The target is a bacterial ATP-hydrolyzing DNA topoisomerase, possibly just one domain of it.

Target sequence: MVHRKEVVERRTIYELKIAEARAHILEGLKKALDHIDEIIKTIKAADTKDNARTALIKQFAFTHIQAEAILEMKLNKLAGLERKKLEDELNEKLLIISDLKDILAKPERIVSIIIEELDEIKDKFGDERRTQVNAGKI

The site is mostly helical. Its hydrophobic residues include I25, L26, L29, M73 and L81, and its charged ones include K17, R22, E68, E72, K77 and K85.

Starting minibinder, 66 residues: MKKFKFTKEDEEDFEINQDGAVLLYLAEEVVKDAKKNGGNIKVAYKIKKELRKIARKIFKKYSIKQ

Predicted complex (target, then binder):
């Protein structure tokens, strides 16, 4: 129980970090679409990628990570992003984040996940054992 | 500026580029966690360097030839 609780907790923390990372990048892309013409001008005016990144951070308050992600896209692909698709994905990640935080805050939810996973293992071994009986009985 | 329409291949490349961006975020988080929780900072910076290296390979491969 204690070891299994720690495994579920560590996995939940990992999943939370992934969802937070994705949401952070999506927030950057959404902001980029809000200022797309200004961002394109800023990137084209810069003489190096490093100068473009610094300008994006300074002028639009992007994080270093967000600015780097934007600069790794072609400008026409950045401008071609569908706002609704980005917003839908961001909202999905925000819901996942909220649920994962709730799991980490509530020990009973971690226990419920352990019980659910044990039930899945029980069902899997139950099916395999039934198959062995049918195939092996004389 | 000419609008670029996404093909199915472009959508797949975008998702892989987003994975690269996630690695950049996680690279920063590794160092933050080590500083906050008293972990090995030297190891954390080494991990950050390796994650960023992987992210750059992803960007170079899937950022599309011009």
């Amino acid at each position: 129980m204690v070891h299994r609780k720690e495994v579920v907790e560590r996995r939940t923390i990992y999943e939370l970090k992934i969802a937070e990372a994705r949401a952070h990048i999506l927030e950057g892309l959404k902001k980029a679409l809000d200022h797309i013409d200004e961002i394109i001008k800023t990137i084209k005016a810069a003489d190096t990628k490093d100068n473009a990144r610094t300008a994006l951070i300074k002028q639009f308050a992007f994080t270093h990570i967000q600015a780097e992600a934007i600069l790794e896209m072609k400008l026409n692909k950045l401008a071609g992003l569908e706002r609704k698709k980005l917003e839908d994905e961001l909202n999905e990640k925000l819901l996942i984040i909220s649920d994962l935080k709730d799991i980490l805050a509530k020990p009973e939810r971690i226990v419920s996940i352990i019980i659910e996973e044990l039930d899945e293992i029980k069902d899997k071994f139950g099916d395999e054992r039934r198959t062995q009986v049918n195939a092996g009985k004389i | 500026m000419k609008k670029f329409k996404f093909t199915k291949e472009d959508e797949e490349d975008f998702e892989i580029n987003q994975d690269g961006a996630v690695l950049l975020y996680l690279a920063e988080e590794v160092v933050k966690d080590a500083k906050k929780n008293g972990g090995n900072i030297k190891v954390a910076y080494k991990i950050k360097k390796e994650l960023r290296k992987i992210a750059r390979k992803i960007f170079k491969k899937y950022s599309i030839k011009q």

All structures here are computed, and every verdict on binding comes from those models, with nothing measured.

## Design 1: L24K/E29K/D33E

According to the structural model, L24K/E29K/D33E greatly decreases binding. In the starting binder, L24 rests against target E68, while E29 and D33 both form salt bridges with target K17. Reversing the charge at position 29 could repel that lysine, but the variant has no reliable pose, and the three effects cannot be separated.

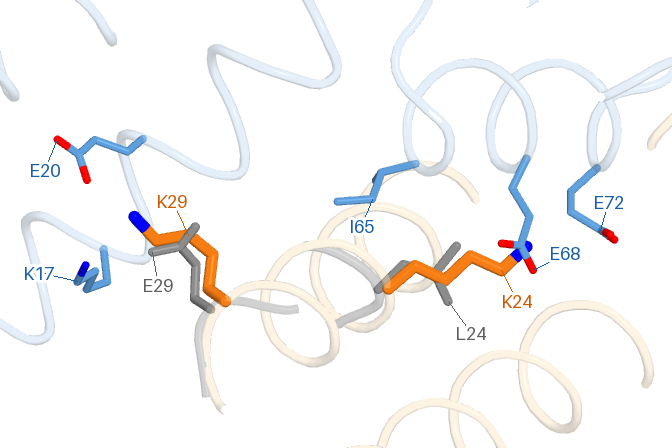
L24K and E29K are overlaid on the earlier pose, with old side chains in gray, new ones in orange and target residues, including K17 and E68, in blue. Here and below, any dashes link polar atoms that lie close in one sampled model; some don't hold up in repeat predictions, and the text doesn't count them.

## Design 2: M1H/F14V/I64E

The predicted effect of M1H/F14V/I64E is strongly unfavorable. Binder M1 originally touches target I40, L75 and A79, binder F14 covers target L29, M73 and L81, and binder I64 meets target K74 and K77. The model cannot place the variant with confidence, plausibly because every replacement removes hydrophobic surface.

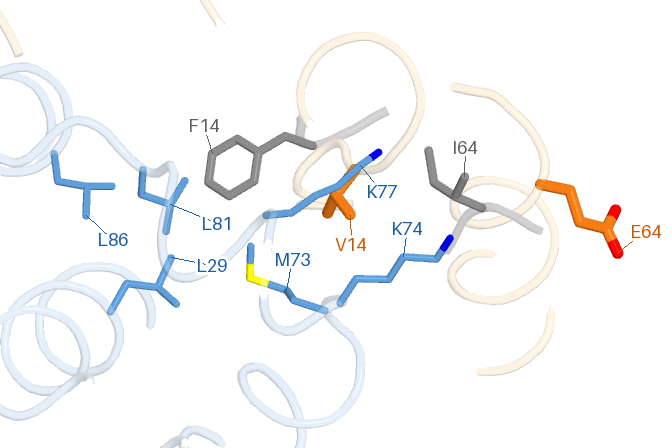
F14V and I64E are overlaid on the earlier pose near target L29, M73, K74, K77 and L81.

## Design 3: S63Y

It seems from the model that S63Y, placed in the running best, is unfavorable to binding. The serine, in the binder's second helix, only grazes target E72 and K74. No dependable pose emerges with tyrosine, so the contacts leave the loss unexplained.

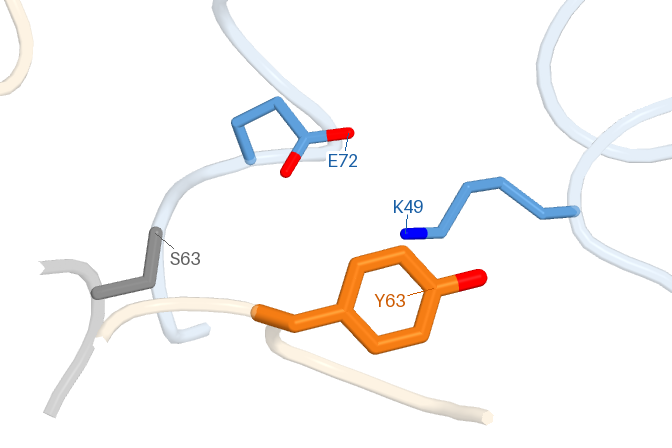
S63Y is overlaid on the earlier pose with target K49 and E72.

## Design 4: L24H

In the model, L24H sharply decreases binding. The leucine on the binder's first helix lies against target E68, and replacing it alone is enough to make the docking uncertain. An aliphatic side chain may fit here better than a polar ring, even beside a glutamate.

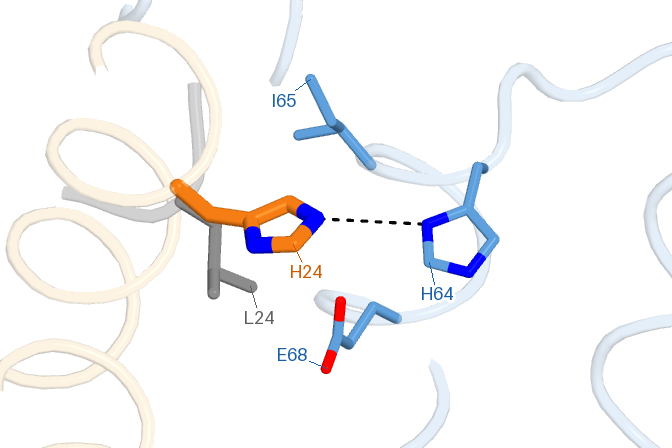
L24H is shown with target H64, I65 and E68.

## Design 5: V22Y/F59H/S63Q

The computed effect of V22Y/F59H/S63Q is very unfavorable. Beforehand, binder V22 sits against target A21 and R22, and binder F59 against target E72, which binder S63 also brushes. Tyrosine might crowd the first helix, or histidine might weaken the second helix's packing, but there is no trustworthy pose to check.

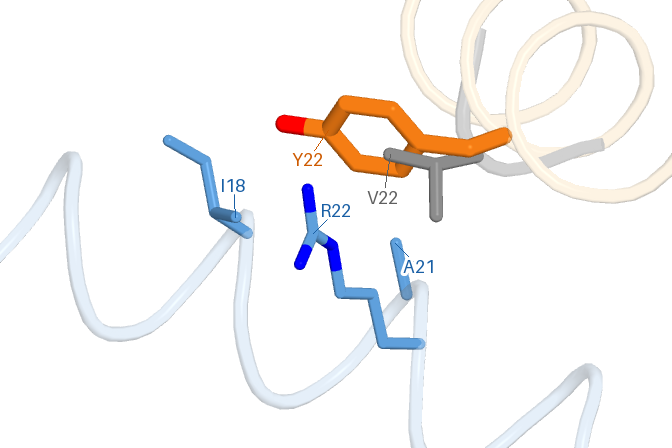
V22Y is shown with target I18, A21 and R22.

## Design 6: Q18M

Placed in the running best, Q18M appears to favor predicted binding. The glutamine packs only against target R22, whereas methionine also reaches target I25 and L26. A flexible, nonpolar chain probably suits these aliphatic neighbors better than an amide does. The pose shifts, adding packing between binder D10 and target K77 and separating binder M1 from target I40. Q18M is carried forward.

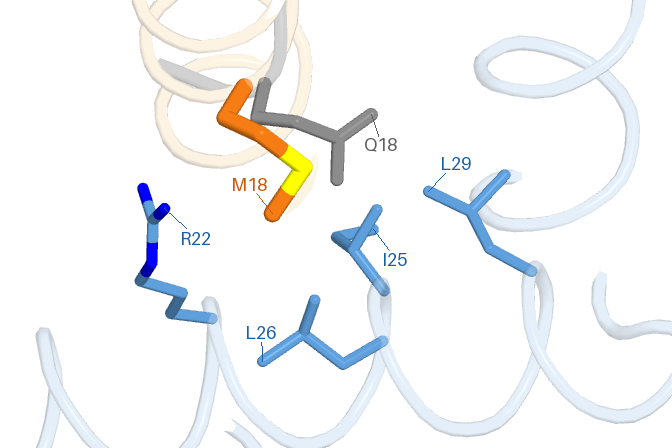
Q18M is shown near target R22, I25 and L26, with the old binder overlaid on the new pose.

## Design 7: M18E/I47K/F59L

According to the model, M18E/I47K/F59L greatly decreases binding. Binder I47 has no persistent target contact, and F59L removes the ring that lies on target E72. M18E would put a charge against target I25 and L26, making it a reasonable suspect, though it is not tested alone and the variant's placement is uncertain.

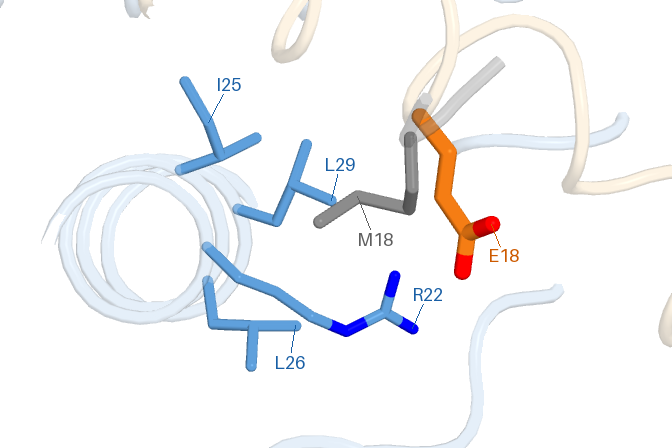
M18E is overlaid on the earlier pose beside target R22, I25, L26 and L29.

## Design 8: E15Y/L24M/I64D

The prediction for E15Y/L24M/I64D is strongly unfavorable. Binder E15 pairs with target R22, although it also sits near the like-charged target E89. Tyrosine gives up that salt bridge, and L24M alters the side chain facing target E68. Binder I64 has no steady contact by now. With no credible pose, the cause stays open.

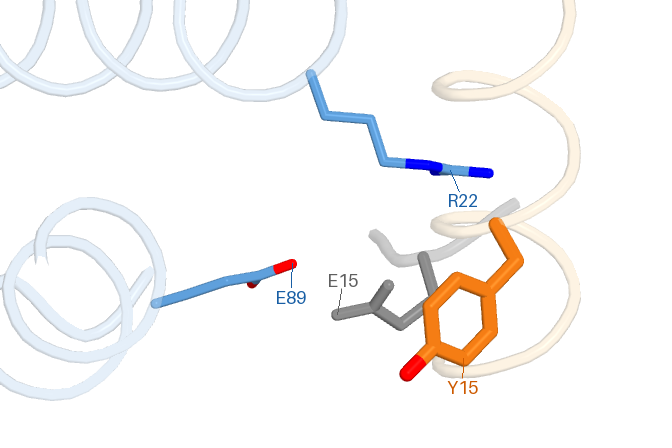
E15Y is shown with target R22 and E89.

## Design 9: Y25W

Y25W seems unfavorable to binding when modelled in the running best. Tryptophan keeps the tyrosine's contacts with target E20, A21, H24 and I65 and adds target K17, but binder L26 loses its own contact with that lysine. The larger ring may simply displace a useful neighbor.

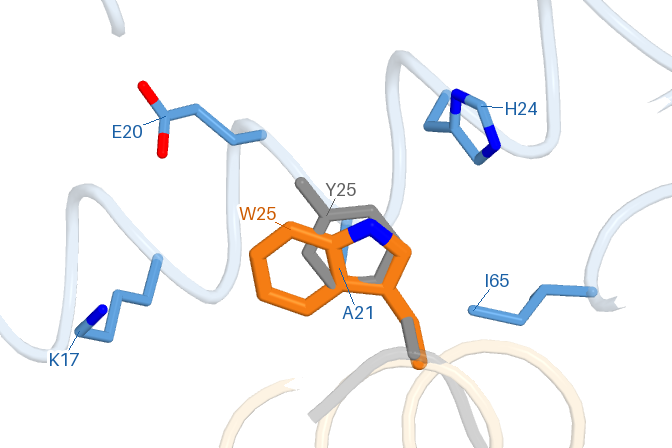
Y25W is shown with target K17, E20, A21, H24 and I65.

## Design 10: F14K/M18A/L26M

The model has F14K/M18A/L26M decreasing binding by a wide margin. F14K brings a charge to target L29, M73 and L81, M18A shortens the chain reaching target I25 and L26, and L26M changes the residue lying on target K17 and I18. Lost hydrophobic packing could explain why no convincing pose is found.

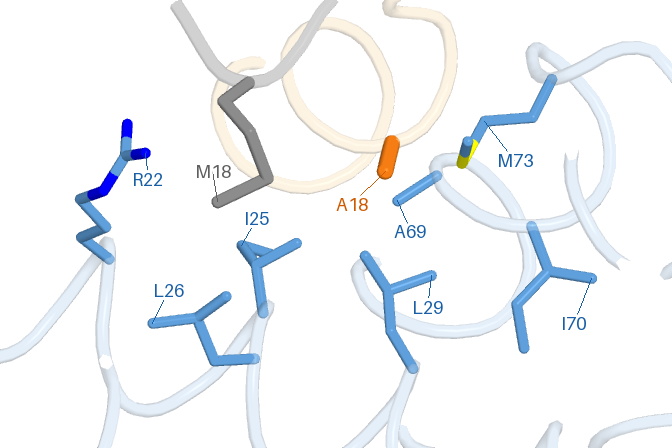
M18A is overlaid on the earlier pose among target residues including R22, I25 and L26.

## Design 11: E15K/N17W/D33E

The predicted effect of E15K/N17W/D33E is strongly favorable. Binder N17 hardly reaches target E72, but tryptophan spreads across target I25, L29, A69, E72 and M73 and hydrogen-bonds to the A69 backbone. An indole suits such a spot, offering a broad nonpolar face and one donor.

Binder E33 makes the salt bridge to target K17 that the shorter D33 no longer holds, while binder K15 loses the bridge to target R22. As the pose shifts, binder L24 gains target A69, and binder D10 and M18 lose packing on target K77 and R22, respectively. The tryptophan's contacts stand out, but its contribution is not isolated. All three replacements are carried forward.

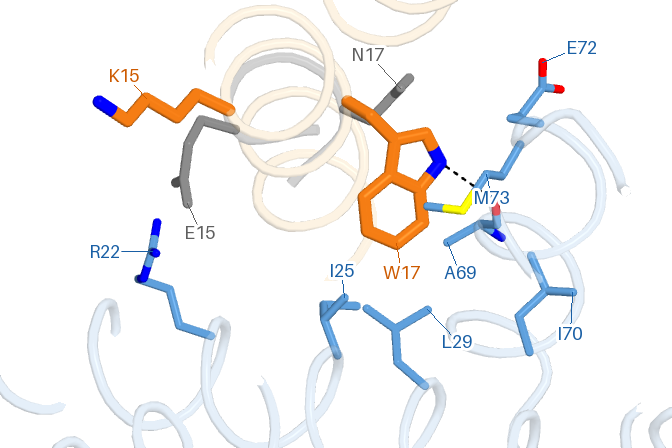
N17W and E15K are shown with target residues including R22, I25, L29, A69 and M73.

## Design 12: F6M/K15E/V22M

Modelled in the running best, F6M/K15E/V22M seems favorable to binding. Binder E15 restores the salt bridge to target R22, and binder M22 adds target I18 to the valine's contacts. Binder M18 regains target R22, and binder L26 picks up target A21. Meanwhile, F6M trades loop packing on target G80 and L81 for a glancing touch on target E82. The helix's gains presumably outweigh that loss, and this becomes the running best.

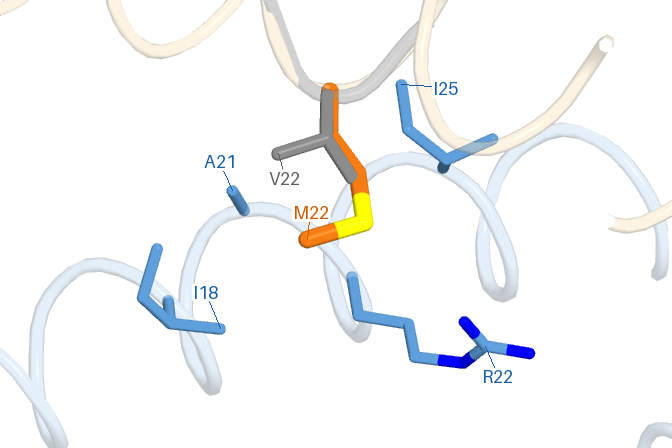
V22M is shown with target I18, A21, R22 and I25.

## Design 13: E28D

According to the model, E28D leaves binding essentially unaffected. Both acids lie against target I65, so the extra methylene appears to matter little. The running best keeps E28.

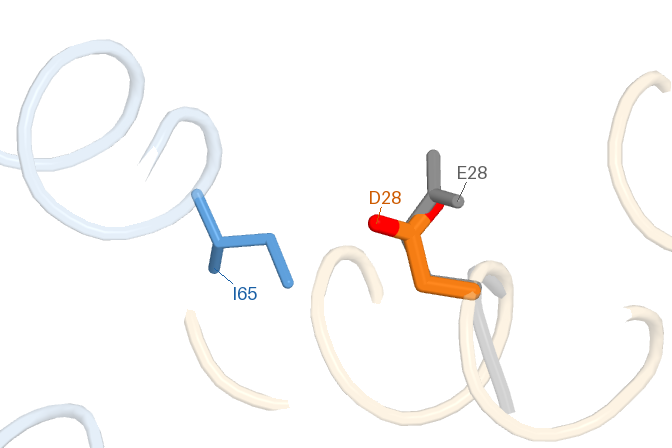
E28D is shown with target I65.

## Design 14: E28D/L51Y/S63Y

The computed effect of E28D/L51Y/S63Y is roughly null. Binder D28 still meets target I65, and position 51 has no lasting contact with either side chain. Binder Y63 now rests on target E72 and K74, yet the set brings no net gain and is not kept. Given design 3, the cost of S63Y apparently depends on the surrounding sequence.

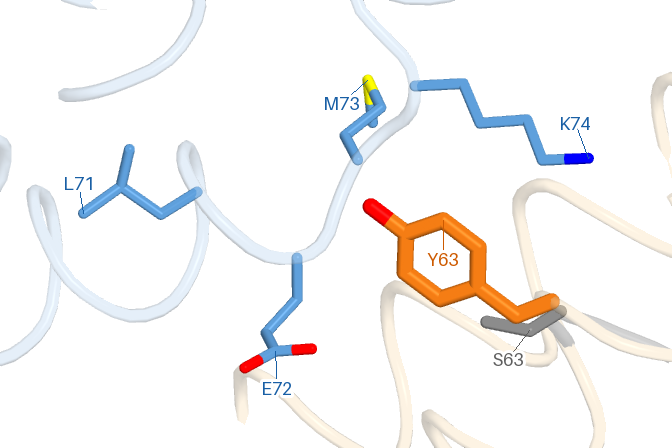
S63Y is shown with target L71, E72, M73 and K74.

## Design 15: F4D

In the running best, F4D seems inconsequential for predicted binding. This binder loop position touches target N76 and K77 in the starting design, but neither side chain holds a contact now, which probably explains the tolerance. F4 stays.

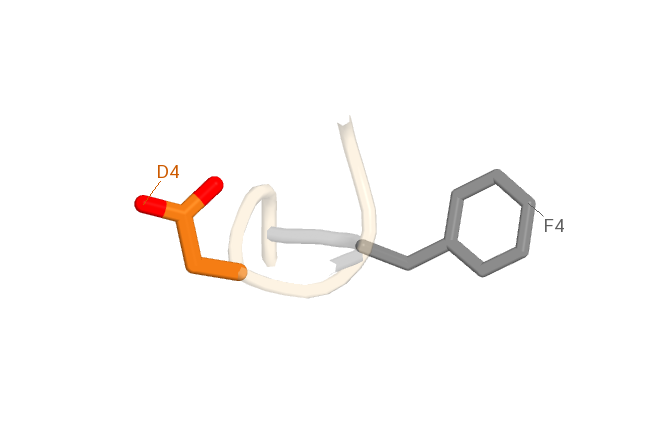
F4D is shown with no target residue close enough to draw.

## Design 16: F4Y/M18L/M22P

The model indicates that F4Y/M18L/M22P decreases binding. Binder L18 no longer reaches target L26, and binder P22 exchanges target I18 for I25. Proline also lacks the backbone NH that a helix uses for hydrogen bonding. New contacts elsewhere, including binder Y4 with target N76, apparently do not compensate.

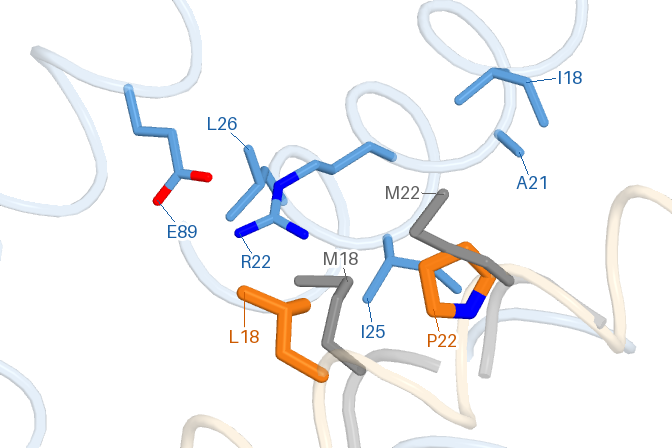
M22P and M18L are shown with target residues including I18, R22, I25 and L26.

## Design 17: E15M/A21H/E33L

The prediction for E15M/A21H/E33L is highly unfavorable. Replacing the two glutamates removes the salt bridges to target R22 and K17. Histidine extends beyond the alanine's contact with target I25 to target E68, A69 and E72, possibly crowding binder W17, which loses E72. Binder D13 gains a bridge to target K77, but binder E11 loses target K85 and binder M22 loses target I18. Both charge and crowding may contribute.

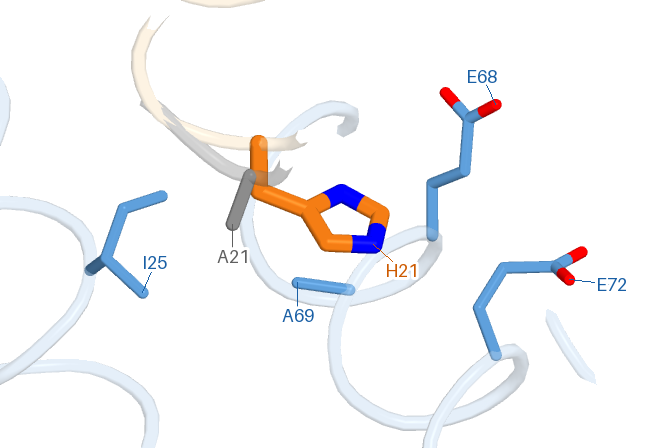
A21H is shown with target I25, E68, A69 and E72.

## The overall best

Design 12 comes out on top, with far better predicted binding than the start. It carries F6M/N17W/Q18M/V22M/D33E, with position 15 back at its original glutamate.

Final sequence: MKKFKMTKEDEEDFEIWMDGAMLLYLAEEVVKEAKKNGGNIKVAYKIKKELRKIARKIFKKYSIKQ

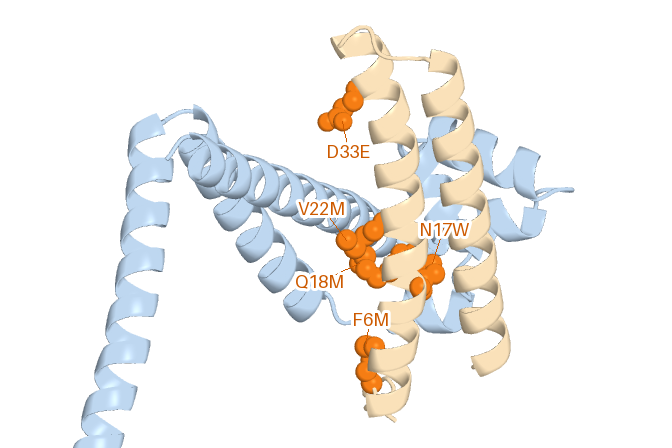
The final complex shows the target in pale blue, the binder in pale orange and the side chains that differ from the start as orange spheres.

The predictions favor a first helix with a hydrophobic face. Binder F14 and W17 supply large rings over target L29 and M73, and flexible M18 and M22 reach along the target helix from I18 to L26. Of the retained replacements, only Q18M is shown to help on its own. Leucine is preferred to histidine at binder position 24, and tyrosine to tryptophan at 25, while position 21 may be best kept small.

Around that face, the favored design pairs binder D10, E11, E15 and E33 with target K77, K85, R22 and K17, respectively. Its second helix adds R52, F59 and Y62 against target E68, E72 and M73. Binder positions 4 and 28 tolerate aspartate. Judging from combined replacements, the models argue against charging or shrinking binder positions 14 and 18, putting proline in the first helix, or trading the paired acids for uncharged side chains.